# Editing a nanobody against a translation elongation factor-like protein

A histidine flanked by two glutamates sat on a loop of the target, a translation elongation factor-like protein. The rest of the site combined neighbouring loop and strand residues, some polar and some hydrophobic.

Target sequence: MEEKLIGKVTHYFTNIGVGVIEITEEILKVGDSIHVKGATTDFEQKIESMQIEHENVEEAKAGQTIGLKTEQSVRENDQVYKIVE

Starting nanobody (VHH): EVQLVESGGGVVQPGRSLRLSCAASGFTLSKSWMSWVRQAPGKGLEWIGDIFPGGTINYNPSLKSLVTISRDDSTNTLYLQMNSLRAEDTAIYYCAKILVSGKLLSYLWGKGTLVTVSS

The predicted pose of the binder on its target:
């Protein structure tokens, strides 16, 4: 299993469990899997939906910022990796 | 045009159950991030729970045993089932579409439906 760094967490809405992730590399699509890593964070999840500028989107590119429902709490500056085969 | 219309509120006796509906138009519910929220008289907003496109539902832990959120994709309708109602559940109940852009969180609110639990 290969992983590539694609961005970092910049905010977390605790009530709804949505992380805000700044995408810095690659293309991220609904259906992809990610690995979130930080001082207190280490988990994998599949992307089932994400939002950019108030709209649900199917993909995100470098330079964009997404909202993503995360399966566990995340913290600012947690690193986000895309899991590739 | 995007609209959310809650219904099913009214006066009910303590201990009874009630199902609220939220009819959505102008967008597809099953592809949206949705929430139920309530506001008791003189109180702030209280989050009840959220439902996401993949079917994930998160509940306020203090309400989890009393409520169930569901969605009917064929009628584009969101539901809130409430059981064992108490006087403290008297509130205006809203469904809302969750909107995120960077660090900005906002909601597109429905009109609300009043539930009064009273003997």
């Amino acid at each position: 299993m290969e992983e590539k760094l694609i961005g970092k967490v910049t905010h977390y809405f605790t009530n709804i469990g949505v992380g805000v992730i700044e995408i810095t590399e690659e293309i991220l699509k609904v259906g992809d899997s990610i690995h979130v890593k930080g001082a207190t964070t280490d988990f994998e999840q599949k992307i089932e939906s994400m939002q950019i500028e108030h709209e649900n989107v199917e993909e995100a590119k470098a330079g964009q910022t997404i909202g993503l429902k995360t399966e566990q709490s995340v913290r600012e500056n947690d690193q986000v990796y895309k899991i590739v085969e | 045009e995007v609209q959310l219309v809650e219904s099913g509120g009214g006066v009910v006796q303590p201990g009874r159950s009630l199902r609220l509906s939220c009819a959505a138009s102008g967008f597809t519910l099953s592809k949206s991030w949705m929430s139920w929220v309530r506001q008791a008289p003189g109180k702030g907003l209280e989050w009840i729970g959220d439902i996401f496109p993949g079917g994930t539902i998160n509940y306020n832990p203090s309400l989890k045993s009393l409520v169930t959120i569901s969605r009917d994709d064929s009628t584009n309708t969101l539901y809130l089932q409430m059981n064992s109602l108490r006087a403290e559940d008297t509130a205006i109940y809203y469904c809302a579409k969750i909107l995120v852009s960077g660090k900005l969180l906002s909601y597109l609110w429905g009109k609300g439906t009043l539930v009064t639990v009273s003997s």

Every structure here was computed, and every outcome reflects a model's assessment of the interface rather than a measurement. Numbering runs sequentially along each chain and follows no antibody scheme. Target residues are always labelled as such, and all others belong to the nanobody. Each trial was built on the best design so far, called the reference.

## Trial 1: D50L

The D50L variant's affinity was estimated to be higher than that of the starting design. Both side chains at this CDR2 position lay against target I16, but leucine offered that hydrophobic residue a nonpolar partner, probably avoiding the cost of shielding a carboxylate from water.

Nearby, framework W47 reached target N15, while T56 and N58 gained hydrogen bonds to target E48 and the target I16 backbone, respectively. Some packing by W33, I98 and V100 was lost. D50L was carried forward.

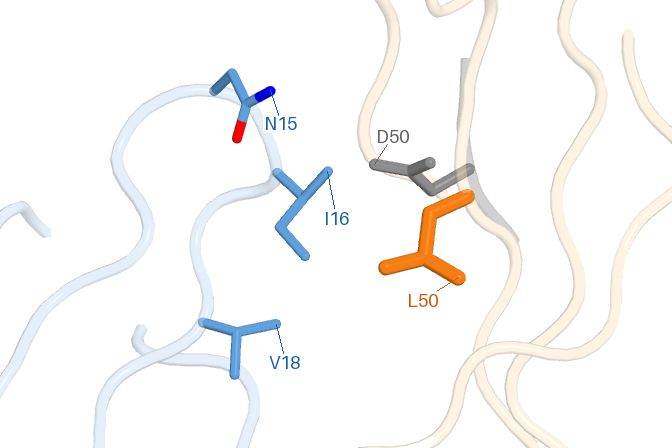
D50L beside target N15, I16 and V18, with the old side chain in gray, the new one in orange and target residues in blue. These views use one predicted model apiece and draw its polar contacts as dashes; some don't hold up in repeat predictions, and the text doesn't count them.

## Trial 2: S101Q and K103Y

S101Q with K103Y, compared with the reference, was predicted to reduce affinity. In CDR3, Q101 kept serine's contacts with target E53 and H54 and added a hydrogen bond to the histidine. Y103 rested on target H11, as lysine had. These contacts did not explain the decline, and neither edit was kept.

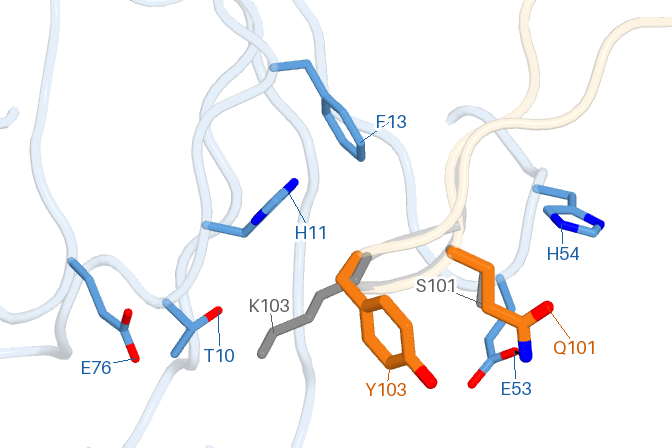
S101Q and K103Y near target H11, F13, E53 and H54.

## Trial 3: T56S and V100I

By the model's reckoning, the variant with T56S and V100I was a stronger binder than the reference. In CDR3, I100 retained valine's backbone hydrogen bonds to target Q51 and H54, while its larger side chain packed against target F13, V18 and Q51. In CDR2, S56 kept the hydrogen bond to target E48 but moved its packing from that residue to target K69.

Better filling of a largely hydrophobic patch was a plausible cause, although the two edits were not separated. Both entered the reference.

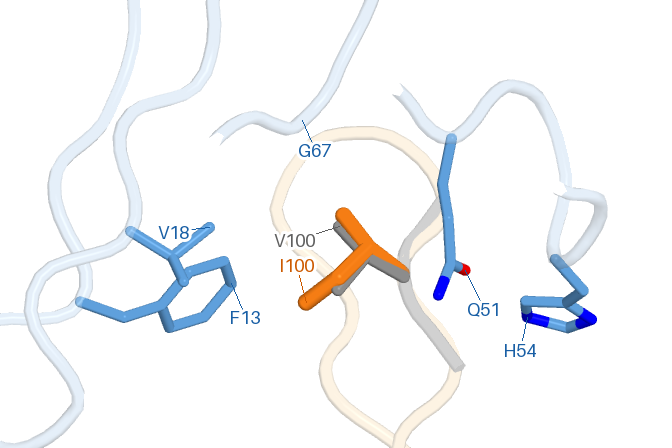
V100I among target F13, V18, Q51 and H54.

## Trial 4: S32Y, G54E and L99T

With S32Y, G54E and L99T, affinity was estimated to exceed that of the reference. In CDR1, serine had only grazed target N56, whereas Y32 hydrogen-bonded to target E55. In CDR2, E54 exchanged glycine's backbone bond to target E48 for packing there and a hydrogen bond to target S49, despite bringing like charges together. In CDR3, leucine had simply leaned on target H54, while T99 also hydrogen-bonded to it and contacted target Q51.

S101 gained a bond to target E53, and W33 lost its bond to target S49 and its packing on target M50 and L68. The new polar pairings may have outweighed those losses. All three edits were carried forward.

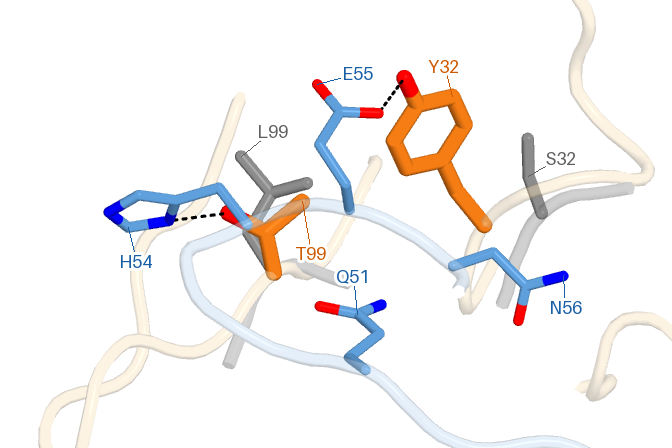
L99T and S32Y with target Q51, H54, E55 and N56.

## Trial 5: N58M

N58M was predicted to weaken binding relative to the reference. This CDR2 asparagine had hydrogen-bonded to the backbone of target I16, whereas methionine only brushed target I16, G17 and K69. It apparently gave up a well-placed amide for little packing in return, so N58 stayed.

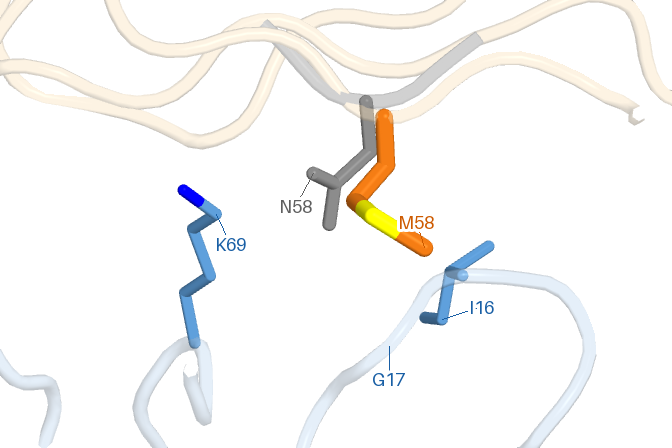
N58M beside target I16, G17 and K69.

## Trial 6: F52D and S106D

The model rated the variant with F52D and S106D a much weaker binder than the reference. In CDR2, F52 had covered target V18 and K69. Aspartate formed a salt bridge with that lysine and a hydrogen bond to target S49, but it left the valine and sat near negatively charged target E48. In CDR3, D106 pressed against target H54, which serine had scarcely reached.

Y32, L50 and P53 also lost contacts, though W33 regained some. The salt bridge may have been poor compensation for aromatic packing, but S106D could have contributed too. Both edits were dropped.

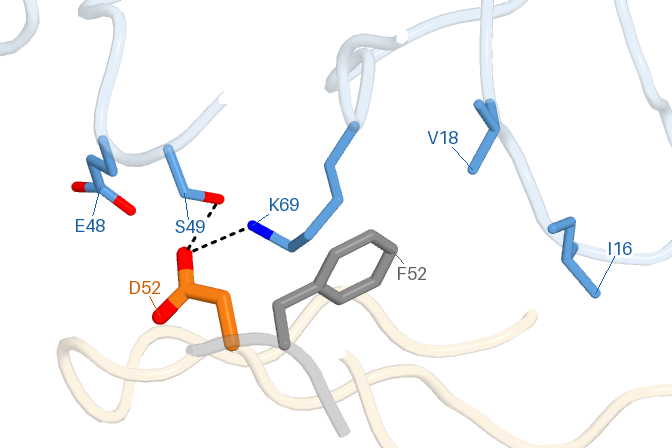
F52D with target V18, E48, S49 and K69.

## Trial 7: L50D and T99L

Affinity after the reversions L50D and T99L was estimated to be far below that of the reference. D50 put a charge back against target I16. L99 still touched target H54 but lacked threonine's hydrogen bond to it and the contact with target Q51. Both positions plausibly suffered from mismatched polarity, and the reference was unchanged.

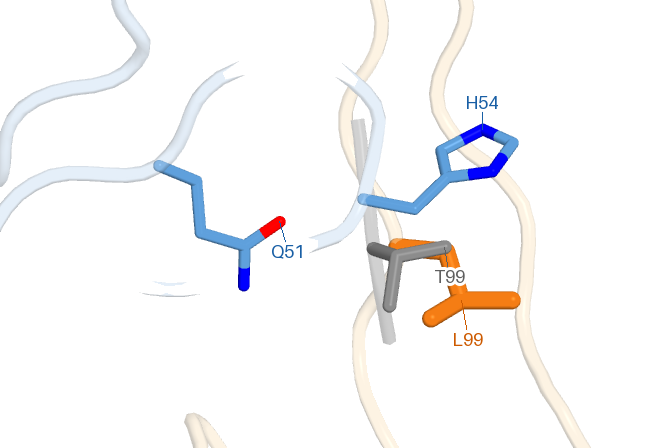
T99L beside target Q51 and H54.

## Trial 8: Y32S and I100V

Y32S with I100V was predicted to reduce affinity sharply from the reference. S32 lost tyrosine's hydrogen bond to target E55, while V100 kept the same partners as isoleucine. T99 also slipped off target Q51, and S101 lost its bond to target E53. The contacts suggested a looser hold on the target's histidine loop, without showing which edit was responsible. Neither was retained.

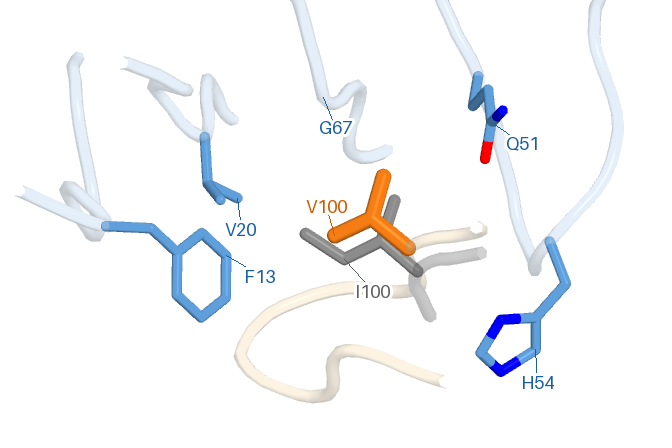
I100V among target F13, V20, Q51 and H54.

## Trial 9: K31R, E54D and T99I

As modelled, the variant with K31R, E54D and T99I bound much more weakly than the reference. In CDR1, R31 made a backbone hydrogen bond to target N56, which lysine had only skimmed. The shorter D54 remained near the charge of target E48 but lost the packing there and the bond to target S49. I99, branched like threonine but lacking its hydroxyl, lost the bond to target H54 and the contact with target Q51.

I100's backbone bond to target H54 and S101's packing also disappeared, suggesting that CDR3 was less well seated. The edits were discarded.

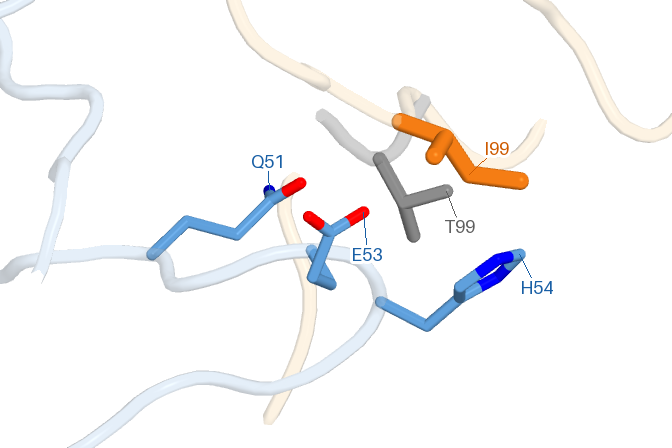
T99I near target Q51, E53 and H54.

## Trial 10: F52Y, E54R and I100L

The estimated affinity with F52Y, E54R and I100L was much lower than the reference's. Y52 stayed on target K69 but traded target V18 for target E48 and S49. R54 left those last residues to contact target V30 and form a salt bridge with target E58. L100 kept its backbone bonds but touched target G67 instead of target F13.

Y32, W47 and L50 lost contacts too. Reduced coverage of the hydrophobic patch may have outweighed the new charge pair, and none of the edits was kept.

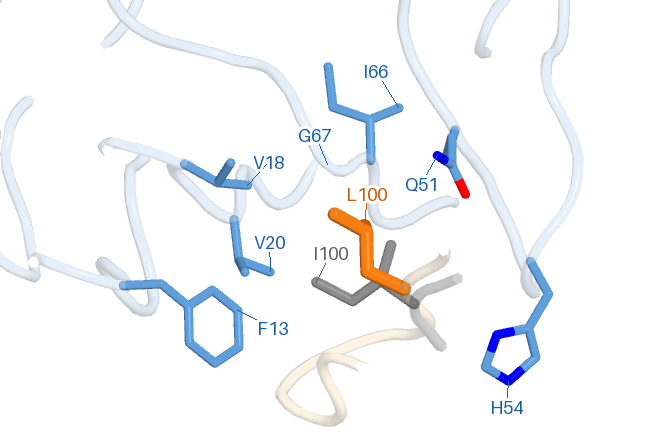
I100L with target F13, V18, Q51, H54 and G67.

## Trial 11: P53H

P53H, compared with the reference, was predicted to cut affinity greatly. The CDR2 proline had rested on target S49. Histidine hydrogen-bonded to target S49 and N56, but E54 lost its own bond to that serine and T99 lost contact with target Q51. Proline restricts the backbone, so it may have held a loop shape worth more than the added bonds. P53 stayed.

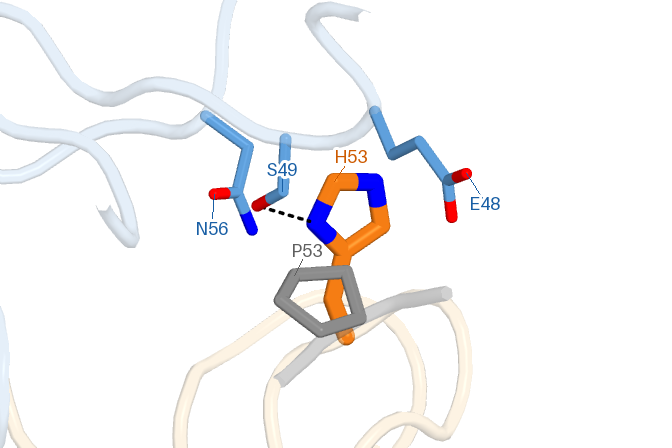
P53H beside target E48, S49 and N56.

## Trial 12: I100S

By the model's reckoning, I100S made a weaker binder than the reference. Serine preserved the backbone bonds to target Q51 and H54 but lost the packing on target F13 and Q51. Neighbouring I98 and S101 also lost hydrogen bonds. This suggested that isoleucine's nonpolar bulk both covered the target and helped position CDR3, and I100 was retained.

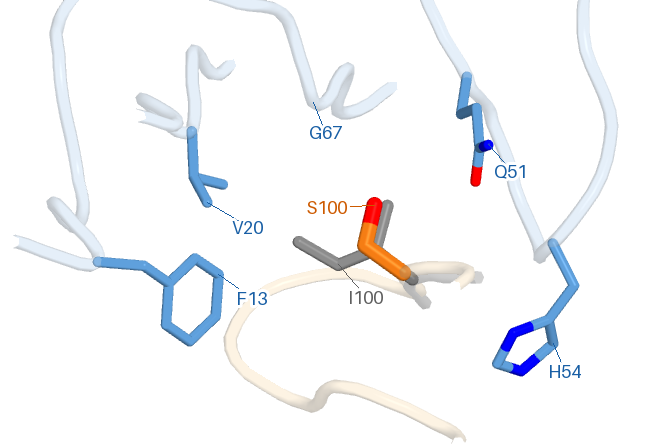
I100S among target F13, V20, Q51 and H54.

## Trial 13: E54R and I100H

With E54R and I100H, affinity was estimated to fall far short of the reference. The edits reversed the charge of a residue that had bonded to target S49 and put a polar ring where isoleucine had met target F13. The model could not place this variant reliably, so no new contacts could explain the result. Both edits were dropped.

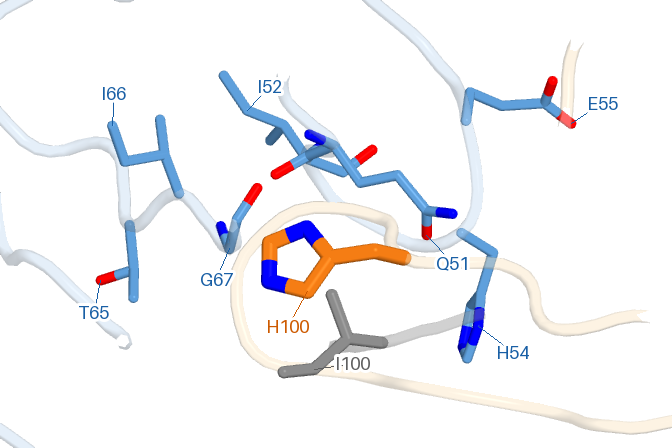
I100H, with the variant overlaid on the reference's pose, near target Q51, H54 and G67.

## Trial 14: T99L

T99L alone was predicted to lower affinity greatly relative to the reference. Leucine again touched target H54 without hydrogen-bonding to it or contacting target Q51. Y32, E54 and S101 lost their bonds to target E55, S49 and E53, respectively, although K31 and W33 gained others. Threonine's small size and hydroxyl therefore seemed to support a wider polar network. T99 stayed.

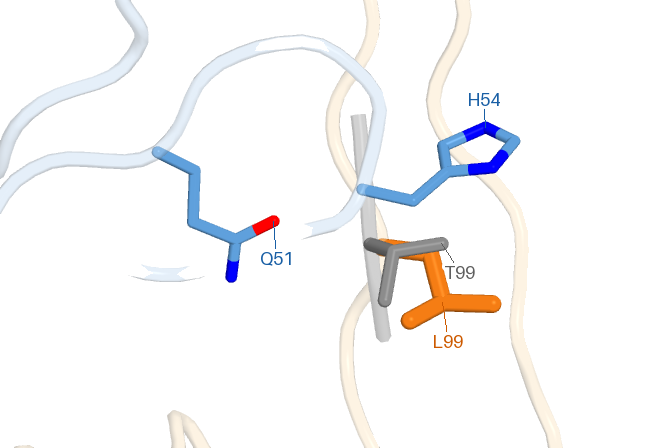
T99L with target Q51 and H54.

## Trial 15: L50D, E54G and S106D

The model judged the variant with L50D, E54G and S106D a far weaker binder than the reference. D50 again set a carboxylate against target I16, G54 lost the bond to target S49 and hardly reached target E48, and D106 made closer contact with target H54. Y32 and S56 lost hydrogen bonds while others formed elsewhere. Trial 1 made L50D a likely contributor, but its share was unknown. None was kept.

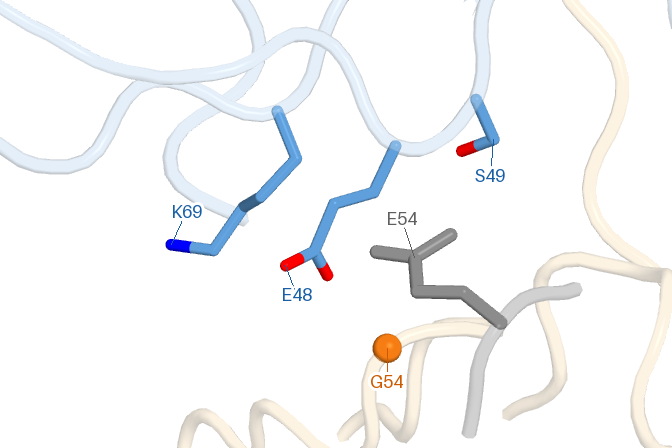
E54G near target E48, S49 and K69.

## Trial 16: T99L and I100L

Affinity with T99L and I100L was estimated to be far lower than that of the reference. L99 lost threonine's bond to target H54, while L100 kept its backbone bond there and its packing on target F13. Both positions, along with I98, let go of target Q51. T99L had been very costly alone, so the effect of I100L remained unresolved. The edits were discarded.

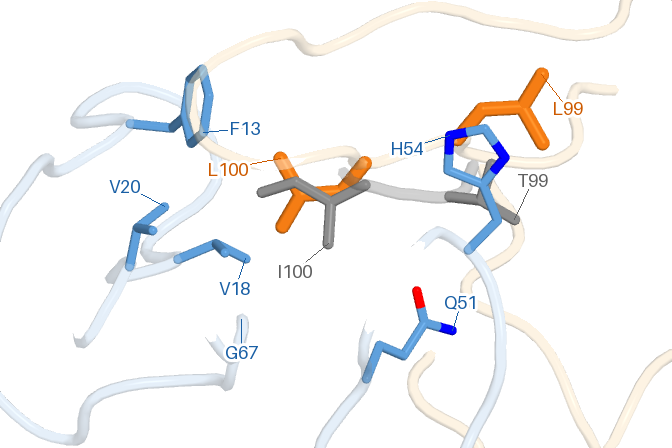
I100L and T99L among target F13, V18, Q51 and H54.

## The final design

The best design was the one from trial 4, carrying S32Y, D50L, G54E, T56S, L99T and V100I. It was predicted to bind far better than the starting nanobody, with a confidently modelled interface.

Final sequence: EVQLVESGGGVVQPGRSLRLSCAASGFTLSKYWMSWVRQAPGKGLEWIGLIFPEGSINYNPSLKSLVTISRDDSTNTLYLQMNSLRAEDTAIYYCAKITISGKLLSYLWGKGTLVTVSS

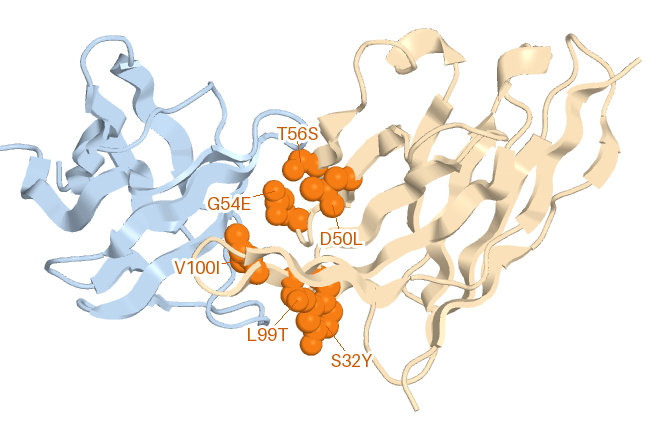
The final complex, with the target in pale blue, the nanobody in pale orange and side chains that differ from the start as orange spheres.

## What this target wants from a binder

The predictions favored a CDR3 whose backbone hydrogen-bonded to target Q51 and H54, with a small hydroxyl-bearing threonine at 99 and a hydrophobic isoleucine at 100 reaching target F13. In CDR2, they favored nonpolar leucine at 50 against target I16, proline at 53, and an asparagine at 58 bonded to the target backbone. Each of these side-chain preferences had support from a single edit.

The evidence for aromatic F52 over target V18, Y32 reaching target E55, E54 reaching target S49, and S56 beside target K69 came only from combined edits. W33 also lay on target V18, Q51 and G67 but was never varied.

The predictions argued against aspartate at 50, histidine at 53, methionine at 58, a larger aliphatic residue at 99 and serine at 100. Several poorer variants gained a hydrogen bond or salt bridge, so a new polar contact needed weighing against the packing and bonds it displaced.